Substitutions in a minibinder directed at elongation factor 1-beta

The target was elongation factor 1-beta from a Nitrososphaeria archaeon.

Target sequence: MAKVFMIVRIMPTDEDVDLEELVSKIKSSLPENIEVSSTKIEPFAYGLNVLNVVFKMPDEEGYPAKLEEYLKSFEEISEFEIVGLSRT

Starting binder sequence: PSDEEYENILKKLIEKAFSGEPKSKVDEAIRLVREALKKLKKEEDKELFVDVASQIIKRGASYDFVRWLMNLFRNKPKEAVKTAKKIKKKIQ

Predicted structure:
């Protein structure tokens, strides 16, 4: 019923990480009830790009933690941060 | 050189380059330097860290990029060494 859209900025470990492939990996094993709404790859510096993903999930306790745990499992990700949040 | 000497090199550069940022951001960057140096076991890796961080600061890298690099060294030092070598090659 109520949904949360979280904008997450994802930093790879280096320029050799294929961000298109990373998007596919993230989508392939998403926790139940978490979806990817959109993605955008933007340049950062020195050939390094960042990946912005909008995740959609129920507005219920536990889902942000599930997403964080999931994203921490990727060795290709150096860090990520929630840069925006909206409810509908 | 001691970790304190390495830290002081970067501290001076950070304070000058990011003097327009809030004090809390400058202090955070200096803390990350200290923590990154603790994670690096080899002298050559400490030298690489300080060298690359110094060079990107002098070349006008954004606060966000400098912080990201320091945090990478703190959290994933082996990956950070590889990444720093690639950055160094791009600086020419």
């Amino acid at each position: 019923m109520a949904k949360v859209f979280m904008i997450v900025r994802i930093m790879p470990t280096d320029e050799d990480v294929d961000l298109e492939e990373l998007v596919s990996k993230i989508k392939s094993s998403l926790p139940e009830n978490i979806e990817v709404s959109s993605t955008k790859i933007e340049p950062f510096a020195y050939g390094l790009n960042v990946l912005n993903v909008v995740f959609k999930m129920p507005d219920e306790e536990g889902y942000p933690a599930k997403l964080e745990e999931y994203l921490k499992s990727f060795e290709e990700i150096s860090e990520f941060e929630i840069v925006g949040l909206s409810r509908t | 050189p001691s970790d304190e000497e390495y830290e002081n090199i970067l501290k001076k550069l950070i304070e000058k380059a990011f003097s327009g940022e809030p004090k809390s951001k400058v202090d955070e960057a200096i803390r990350l330097v200290r923590e990154a140096l603790k994670k690096l076991k080899k002298e050559e890796d400490k030298e690489l860290f300080v060298d690359v961080a110094s060079q990107i600061i002098k070349r006008g890298a954004s606060y966000d990029f400098v912080r990201w690099l320091m945090n990478l060294f703190r959290n994933k030092p082996k990956e950070a060494v590889k990444t720093a070598k690639k950055i160094k090659k791009k600086i020419q």

All structures and binding changes described here were computed from modelled interfaces, not measured.

Variant I87L was annotated in the model as affinity-lowering. In binder helix 5, leucine lay against target Y46 as isoleucine had. Binder I56 lost its contact with that ring, although binder W68 and K90 gained hydrogen bonds to the target backbone and L72 reached target T13. The change in branching may have disturbed the fit around Y46. The starting design remained the incumbent, the best design so far.

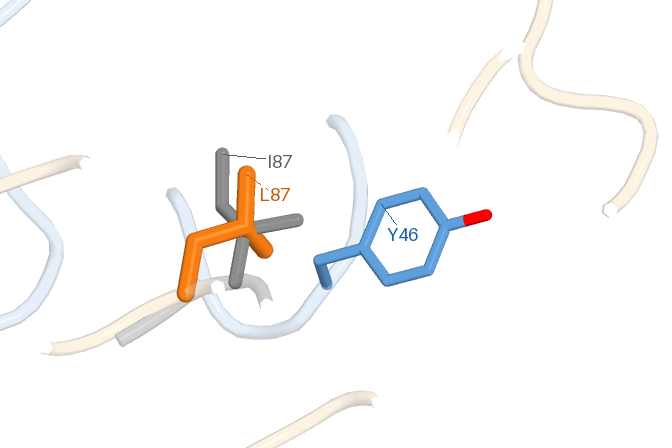
I87L beside target Y46, with the old side chain in gray, the new one in orange and target residues in blue. In every panel, a dashed line is a polar contact in that particular model; some don't hold up in repeat predictions, and the text doesn't count them.

Once F65L was introduced, the design became a weaker binder in the prediction. Leucine, in helix 4, still touched target F44, A45 and Y46, but nearby binder W68 no longer rested on target F44 and E79. Despite new contacts along target P12 to D14, the substitution was dropped. The phenylalanine ring may have both filled this site and helped to position W68.

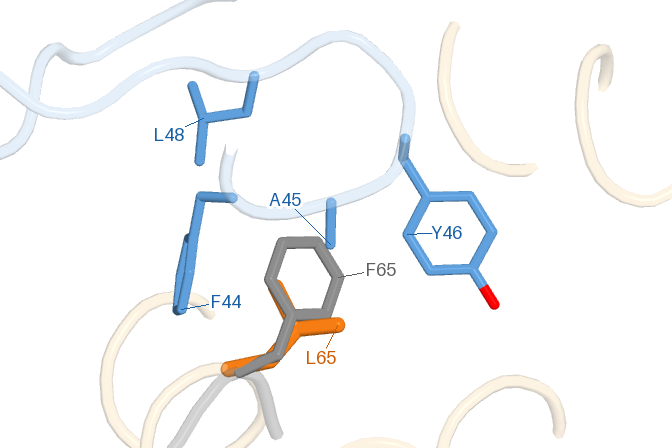
F65L with target F44, A45, Y46 and L48.

Predicted affinity for the target after T83L was reduced. The threonine, in helix 5, had touched target D14 and hydrogen-bonded to the backbone of target T13. Leucine kept the D14 contact and reached target L48, but had no hydroxyl for the hydrogen bond. Contacts gained elsewhere apparently did not compensate, and T83 was retained.

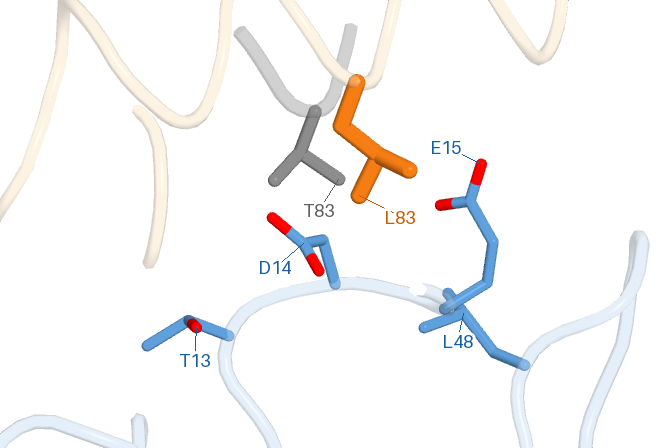
T83L with target T13, D14, E15 and L48.

As a result of K90E, much of the predicted affinity was lost, and no reliable binding pose was found. The lysine, in helix 5, had formed a salt bridge with target E15 and lain against target Y46. Glutamate would bring a negative charge to the target's acidic D14-E15-D16 loop, probably turning attraction into repulsion.

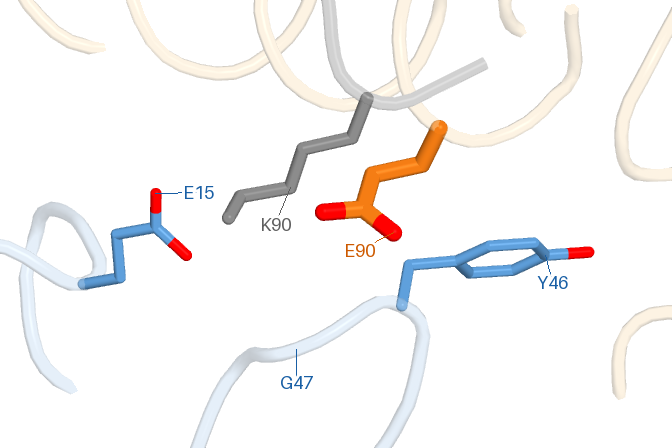
K90E with target E15, Y46 and G47.

On the next prediction, I56D with F65M would make binding much weaker. The complex could not be modelled with confidence. Binder I56, in helix 3, and F65 had both contacted target Y46. A carboxylate is costly to bury against a ring, and methionine lacks the flat face of phenylalanine, so either substitution could have been responsible.

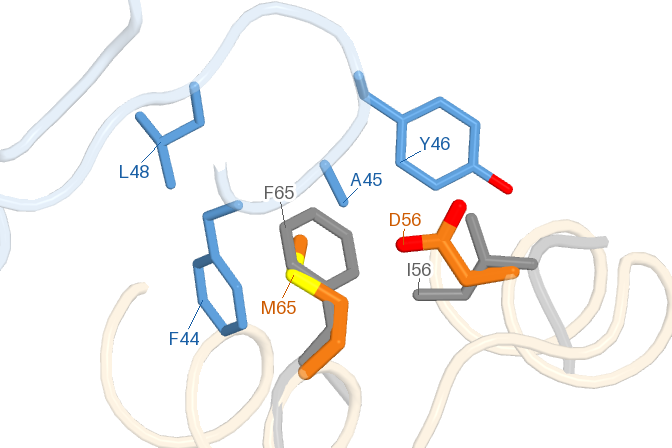
I56D and F65M laid onto the earlier design's pose, with target F44, A45, Y46 and L48.

The variant combining E79S and K90Y was computationally annotated as affinity-lowering. Serine removed the like-charge pairing of binder E79 with target D14 and only grazed target T13. Tyrosine lay against target Y46 and G47 but gave up the salt bridge to target E15. Binder K82 gained salt bridges to target D14 and D16, while binder K86 lost its bridge to D14 and binder D64 left target F44. The effects of the substitutions could not be separated, and neither was kept.

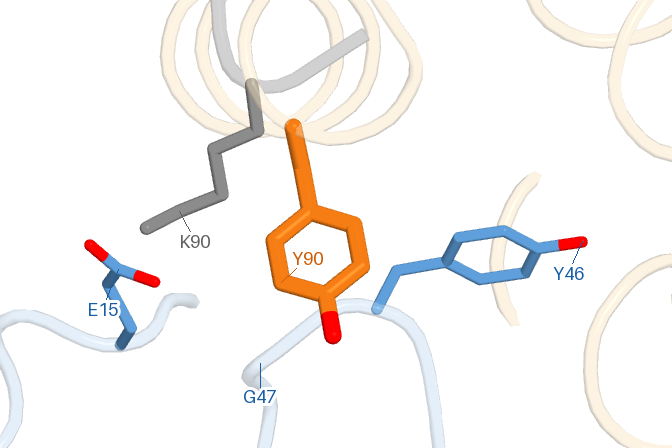
K90Y with target E15, Y46 and G47.

Once K76L was introduced, the design became a far weaker binder in the model, with no dependable pose. The lysine, in the loop between binder helices 4 and 5, had hydrogen-bonded to the backbone of target E75 and I77. Leucine could not make those bonds, although without a pose the cause remained uncertain.

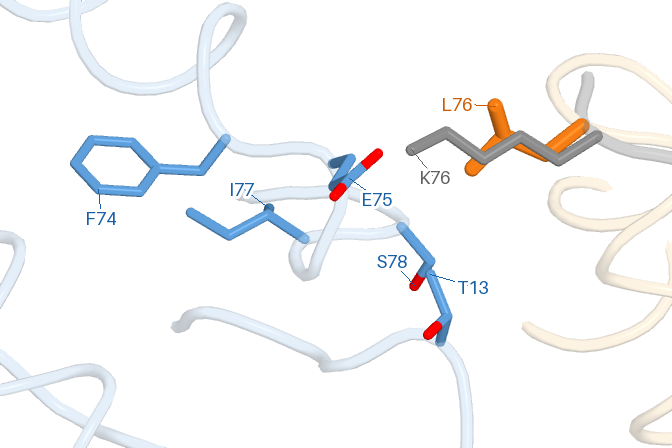
K76L with target T13, F74, E75, I77 and S78.

Computed affinity after K76S with E79D was greatly reduced, and the pose was again unreliable. Serine was probably too short to reach the target backbone as lysine had, while aspartate at binder position 79 preserved the negative charge that had lain near target D14. Neither could be blamed individually.

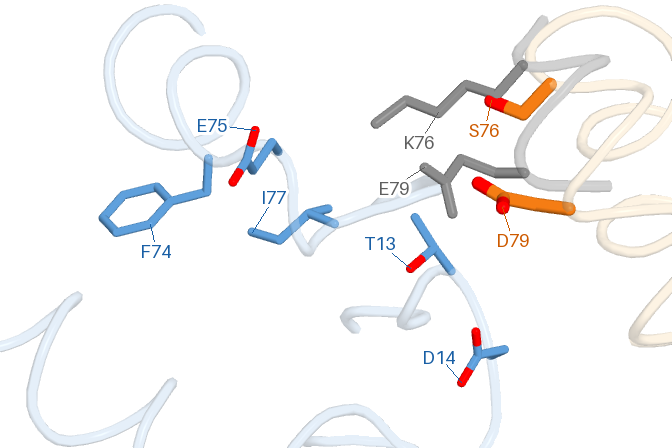
K76S and E79D with target T13, D14, F74, E75 and I77.

As a result of K76M, predicted affinity was gained. Methionine gave up the backbone hydrogen bonds to target E75 and I77 and settled against target T13 and S78. Those bonds were therefore dispensable, and their loss alone could not explain the leucine result. A long, flexible, unbranched side chain may have fitted where a branched one did not. This variant became the incumbent.

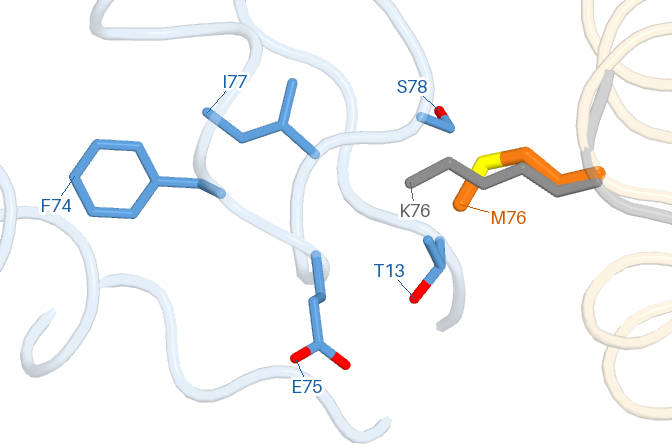
K76M with target T13, F74, E75, I77 and S78.

According to the model, adding D64I and F65M would make binding much weaker. No trustworthy pose emerged. Binder D64 and F65, neighbours in helix 4, had both rested on target F44. F65M had now appeared in two strongly disfavored pairs, which cast suspicion on it without isolating its effect.

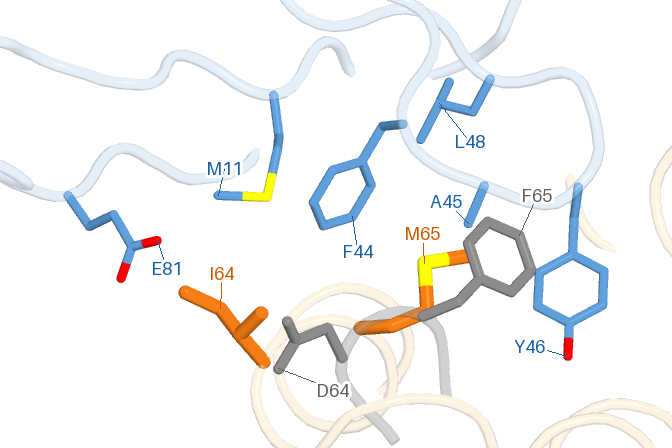
D64I and F65M with target M11, F44, A45, Y46, L48 and E81.

The variant adding I56V and L72F was annotated as affinity-enhancing in the prediction. Valine, though smaller, preserved the contact with target Y46. In helix 4, leucine had only brushed target T13 and S78, whereas phenylalanine packed against both, on the patch also used by binder M76. Fuller coverage there was a plausible explanation, but neither substitution was tested alone. Both joined K76M in the new incumbent.

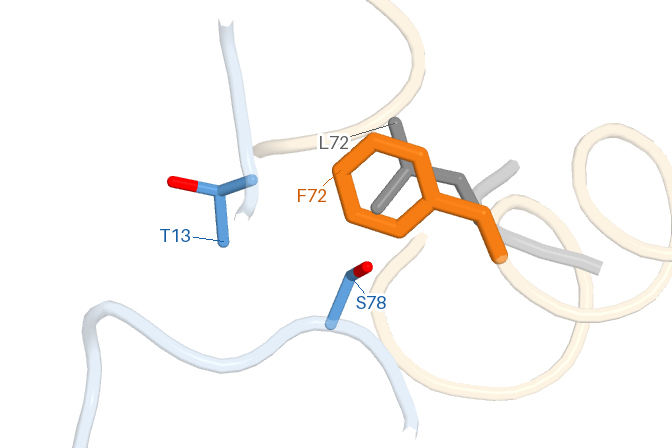
L72F with target T13 and S78.

Once F65A and W68F were introduced, the design became a much weaker predicted binder and could not be placed reliably. Binder W68, in helix 4, had spanned target M11, F44, L48 and E79 and hydrogen-bonded to target S78. Phenylalanine lacked its size and its indole NH, and alanine removed the adjacent ring. Together they probably hollowed out the centre of the interface.

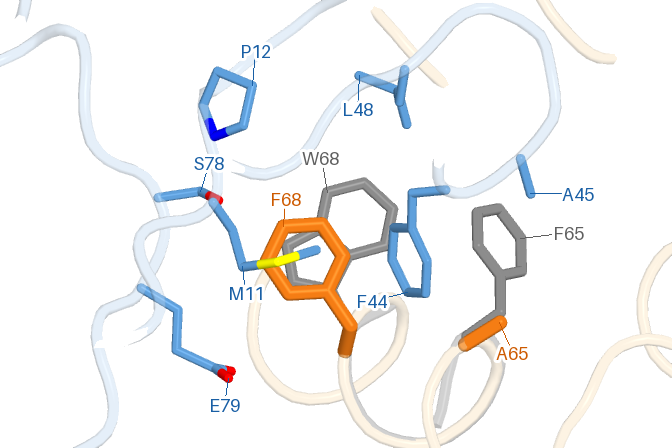
F65A and W68F laid onto the earlier design's pose, with target M11, F44, A45, L48, S78 and E79.

Modelled affinity after R67F with W68T was sharply reduced, with no convincing pose. Binder R67, in helix 4, had formed a salt bridge with target E79, though it also lay near the like charge of target R9. Phenylalanine could not form that bridge, and threonine could cover little of the tryptophan's footprint. Either loss may have mattered.

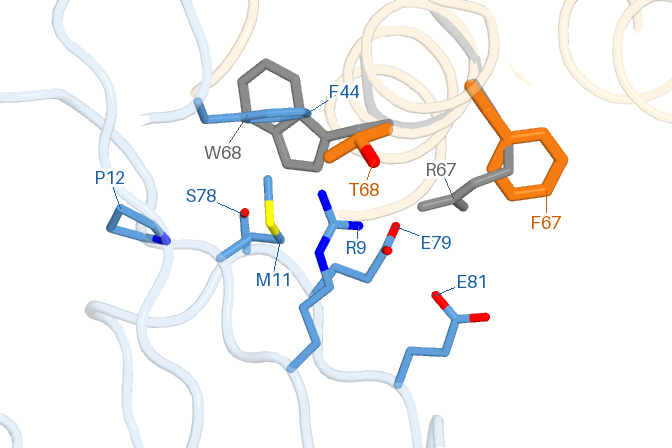
R67F and W68T laid onto the earlier design's pose, with target R9, M11, F44, S78 and E79.

As a result of F65I, a large part of the computed affinity was lost. Isoleucine still touched target F44 and A45 but no longer reached Y46. As with leucine earlier, hydrophobicity alone was not enough, suggesting that this aromatic stretch of the target called for the reach and flat shape of a ring.

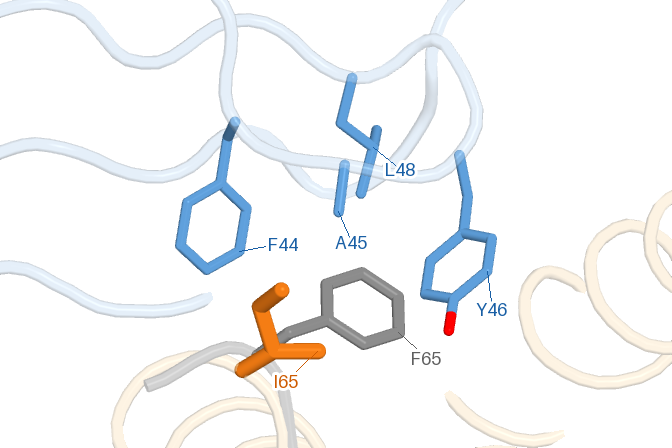
F65I with target F44, A45, Y46 and L48.

On this prediction, R67N with F72Y would make binding much weaker. Asparagine made no lasting contact, so the salt bridge to target E79 disappeared, and binder N71 also lost its hydrogen bond to that glutamate. Tyrosine stayed on target T13 and S78 and added a hydrogen bond to the T13 backbone, but binder M76 lost contact with T13. The pair was discarded.

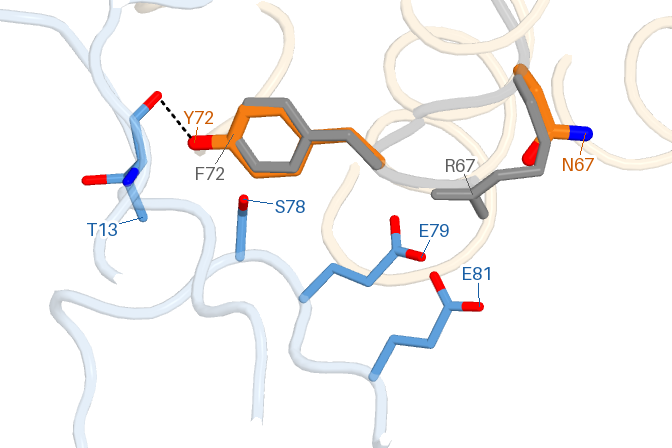
R67N and F72Y with target T13, S78, E79 and E81.

Variant K90N was annotated by the model as affinity-lowering. The shorter, neutral asparagine scarcely reached target E15 and Y46, and a new contact between binder F65 and target L48 did not offset this. With the glutamate and tyrosine variants, the result suggested that lysine served both by its charge and by its long aliphatic stem.

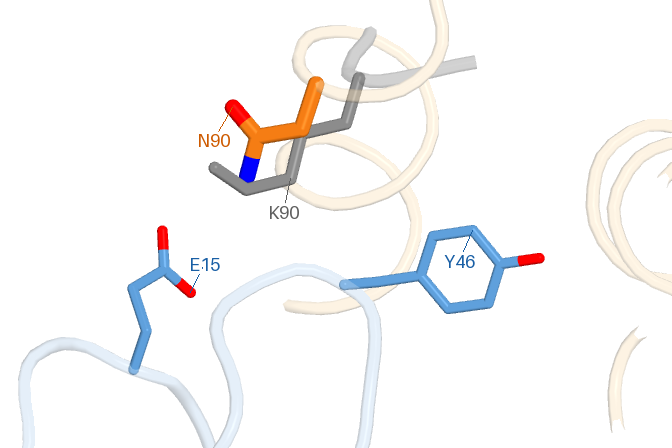
K90N with target E15 and Y46.

Once F72Y was introduced alone, the design became a weaker binder in the prediction. Tyrosine again hydrogen-bonded to the backbone of target T13, and binder M76 again lost its T13 contact, so the hydroxyl may have crowded the methionine. The decline was smaller than with R67N present, implying that replacing the arginine had carried its own cost.

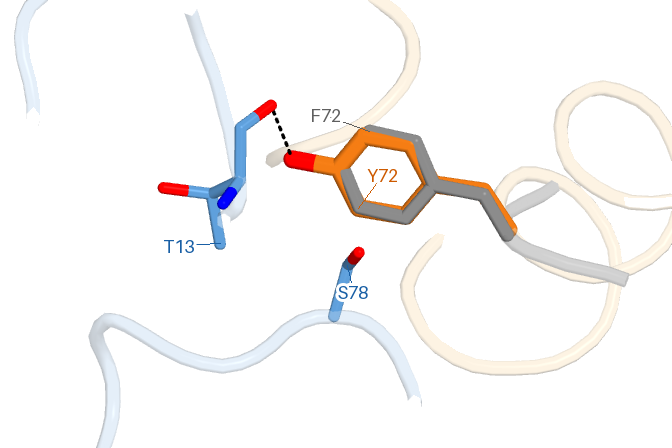
F72Y with target T13 and S78.

Predicted affinity after V56T with F72L was reduced. Threonine kept the contact with target Y46 but placed a hydroxyl where a methyl group had been. The restored leucine once more only skimmed target T13 and S78, and binder E79 moved back near the like charge of target D14. This was consistent with a benefit from F72, although V56T could also have contributed.

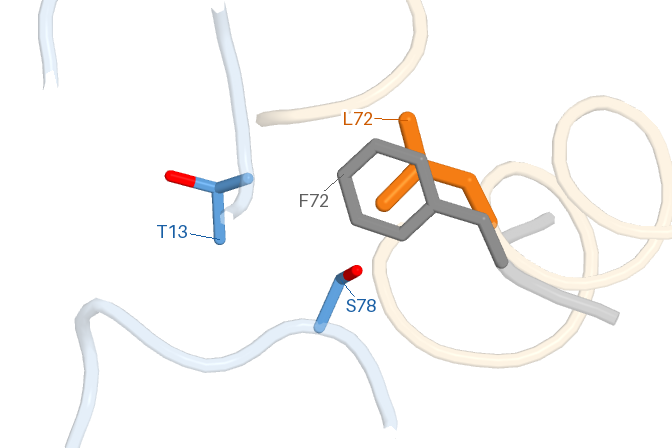
F72L with target T13 and S78.

As a result of F65R with K86R, predicted affinity was largely lost, and no pose was well supported. Binder K86, in helix 5, had formed salt bridges with target D14 and D16, and arginine preserved its charge. Placing a charge on target F44, A45 and Y46 through F65R seemed the likelier cause, but the pair did not establish this.

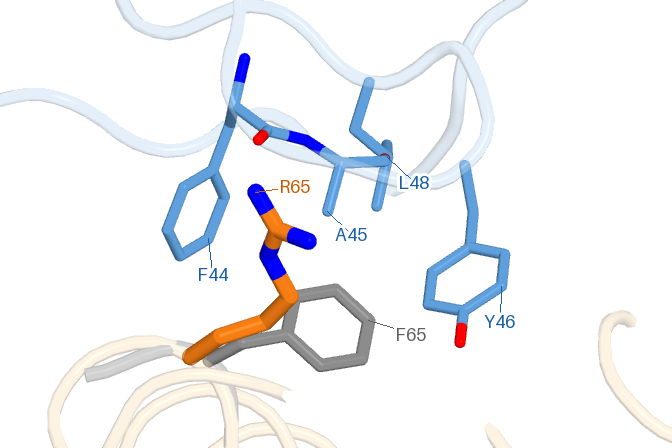
F65R laid onto the earlier design's pose, with target F44, A45, Y46 and L48.

The best design overall carried I56V, L72F and K76M. It was predicted to bind far better than the starting design, and its interface was modelled with confidence.

Final binder sequence: PSDEEYENILKKLIEKAFSGEPKSKVDEAIRLVREALKKLKKEEDKELFVDVASQVIKRGASYDFVRWLMNFFRNMPKEAVKTAKKIKKKIQ

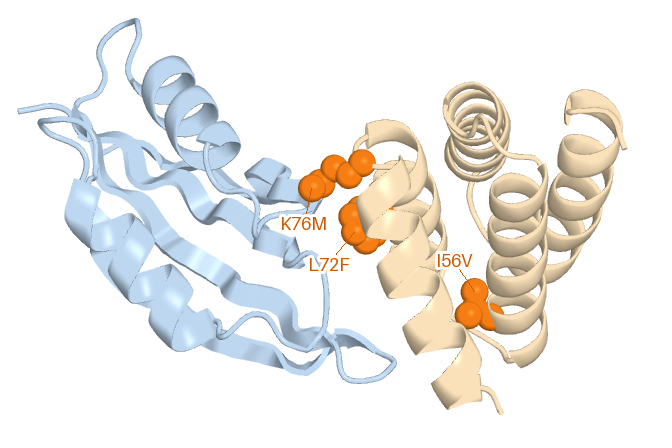
The final complex, with the target in pale blue, the binder in pale orange and the side chains that differ from the start as orange spheres.

The predictions favored an aromatic centre, with binder F65 on target F44, A45 and Y46, and binder W68 across target M11, F44, L48 and E79. Every variant altering either residue fared worse, although W68 was changed only in pairs. Around target Y46, they favored small branched hydrophobic residues, V56 and I87 in the best binder. On target T13 and S78, they favored nonpolar coverage by binder F72 and M76, with tyrosine disfavored at 72 and leucine strongly disfavored at 76.

At the polar edges, the predictions favored binder K90 facing target E15 and the hydroxyl of binder T83 at the T13 backbone. The best design also retained K86 against target D14 and D16, and R67 and N71 against target E79, though none of these was varied alone. The changes to avoid, on these predictions, were shrinking the central rings, removing or reversing the charge at binder position 90, and adding a contact at the expense of a neighbour's packing.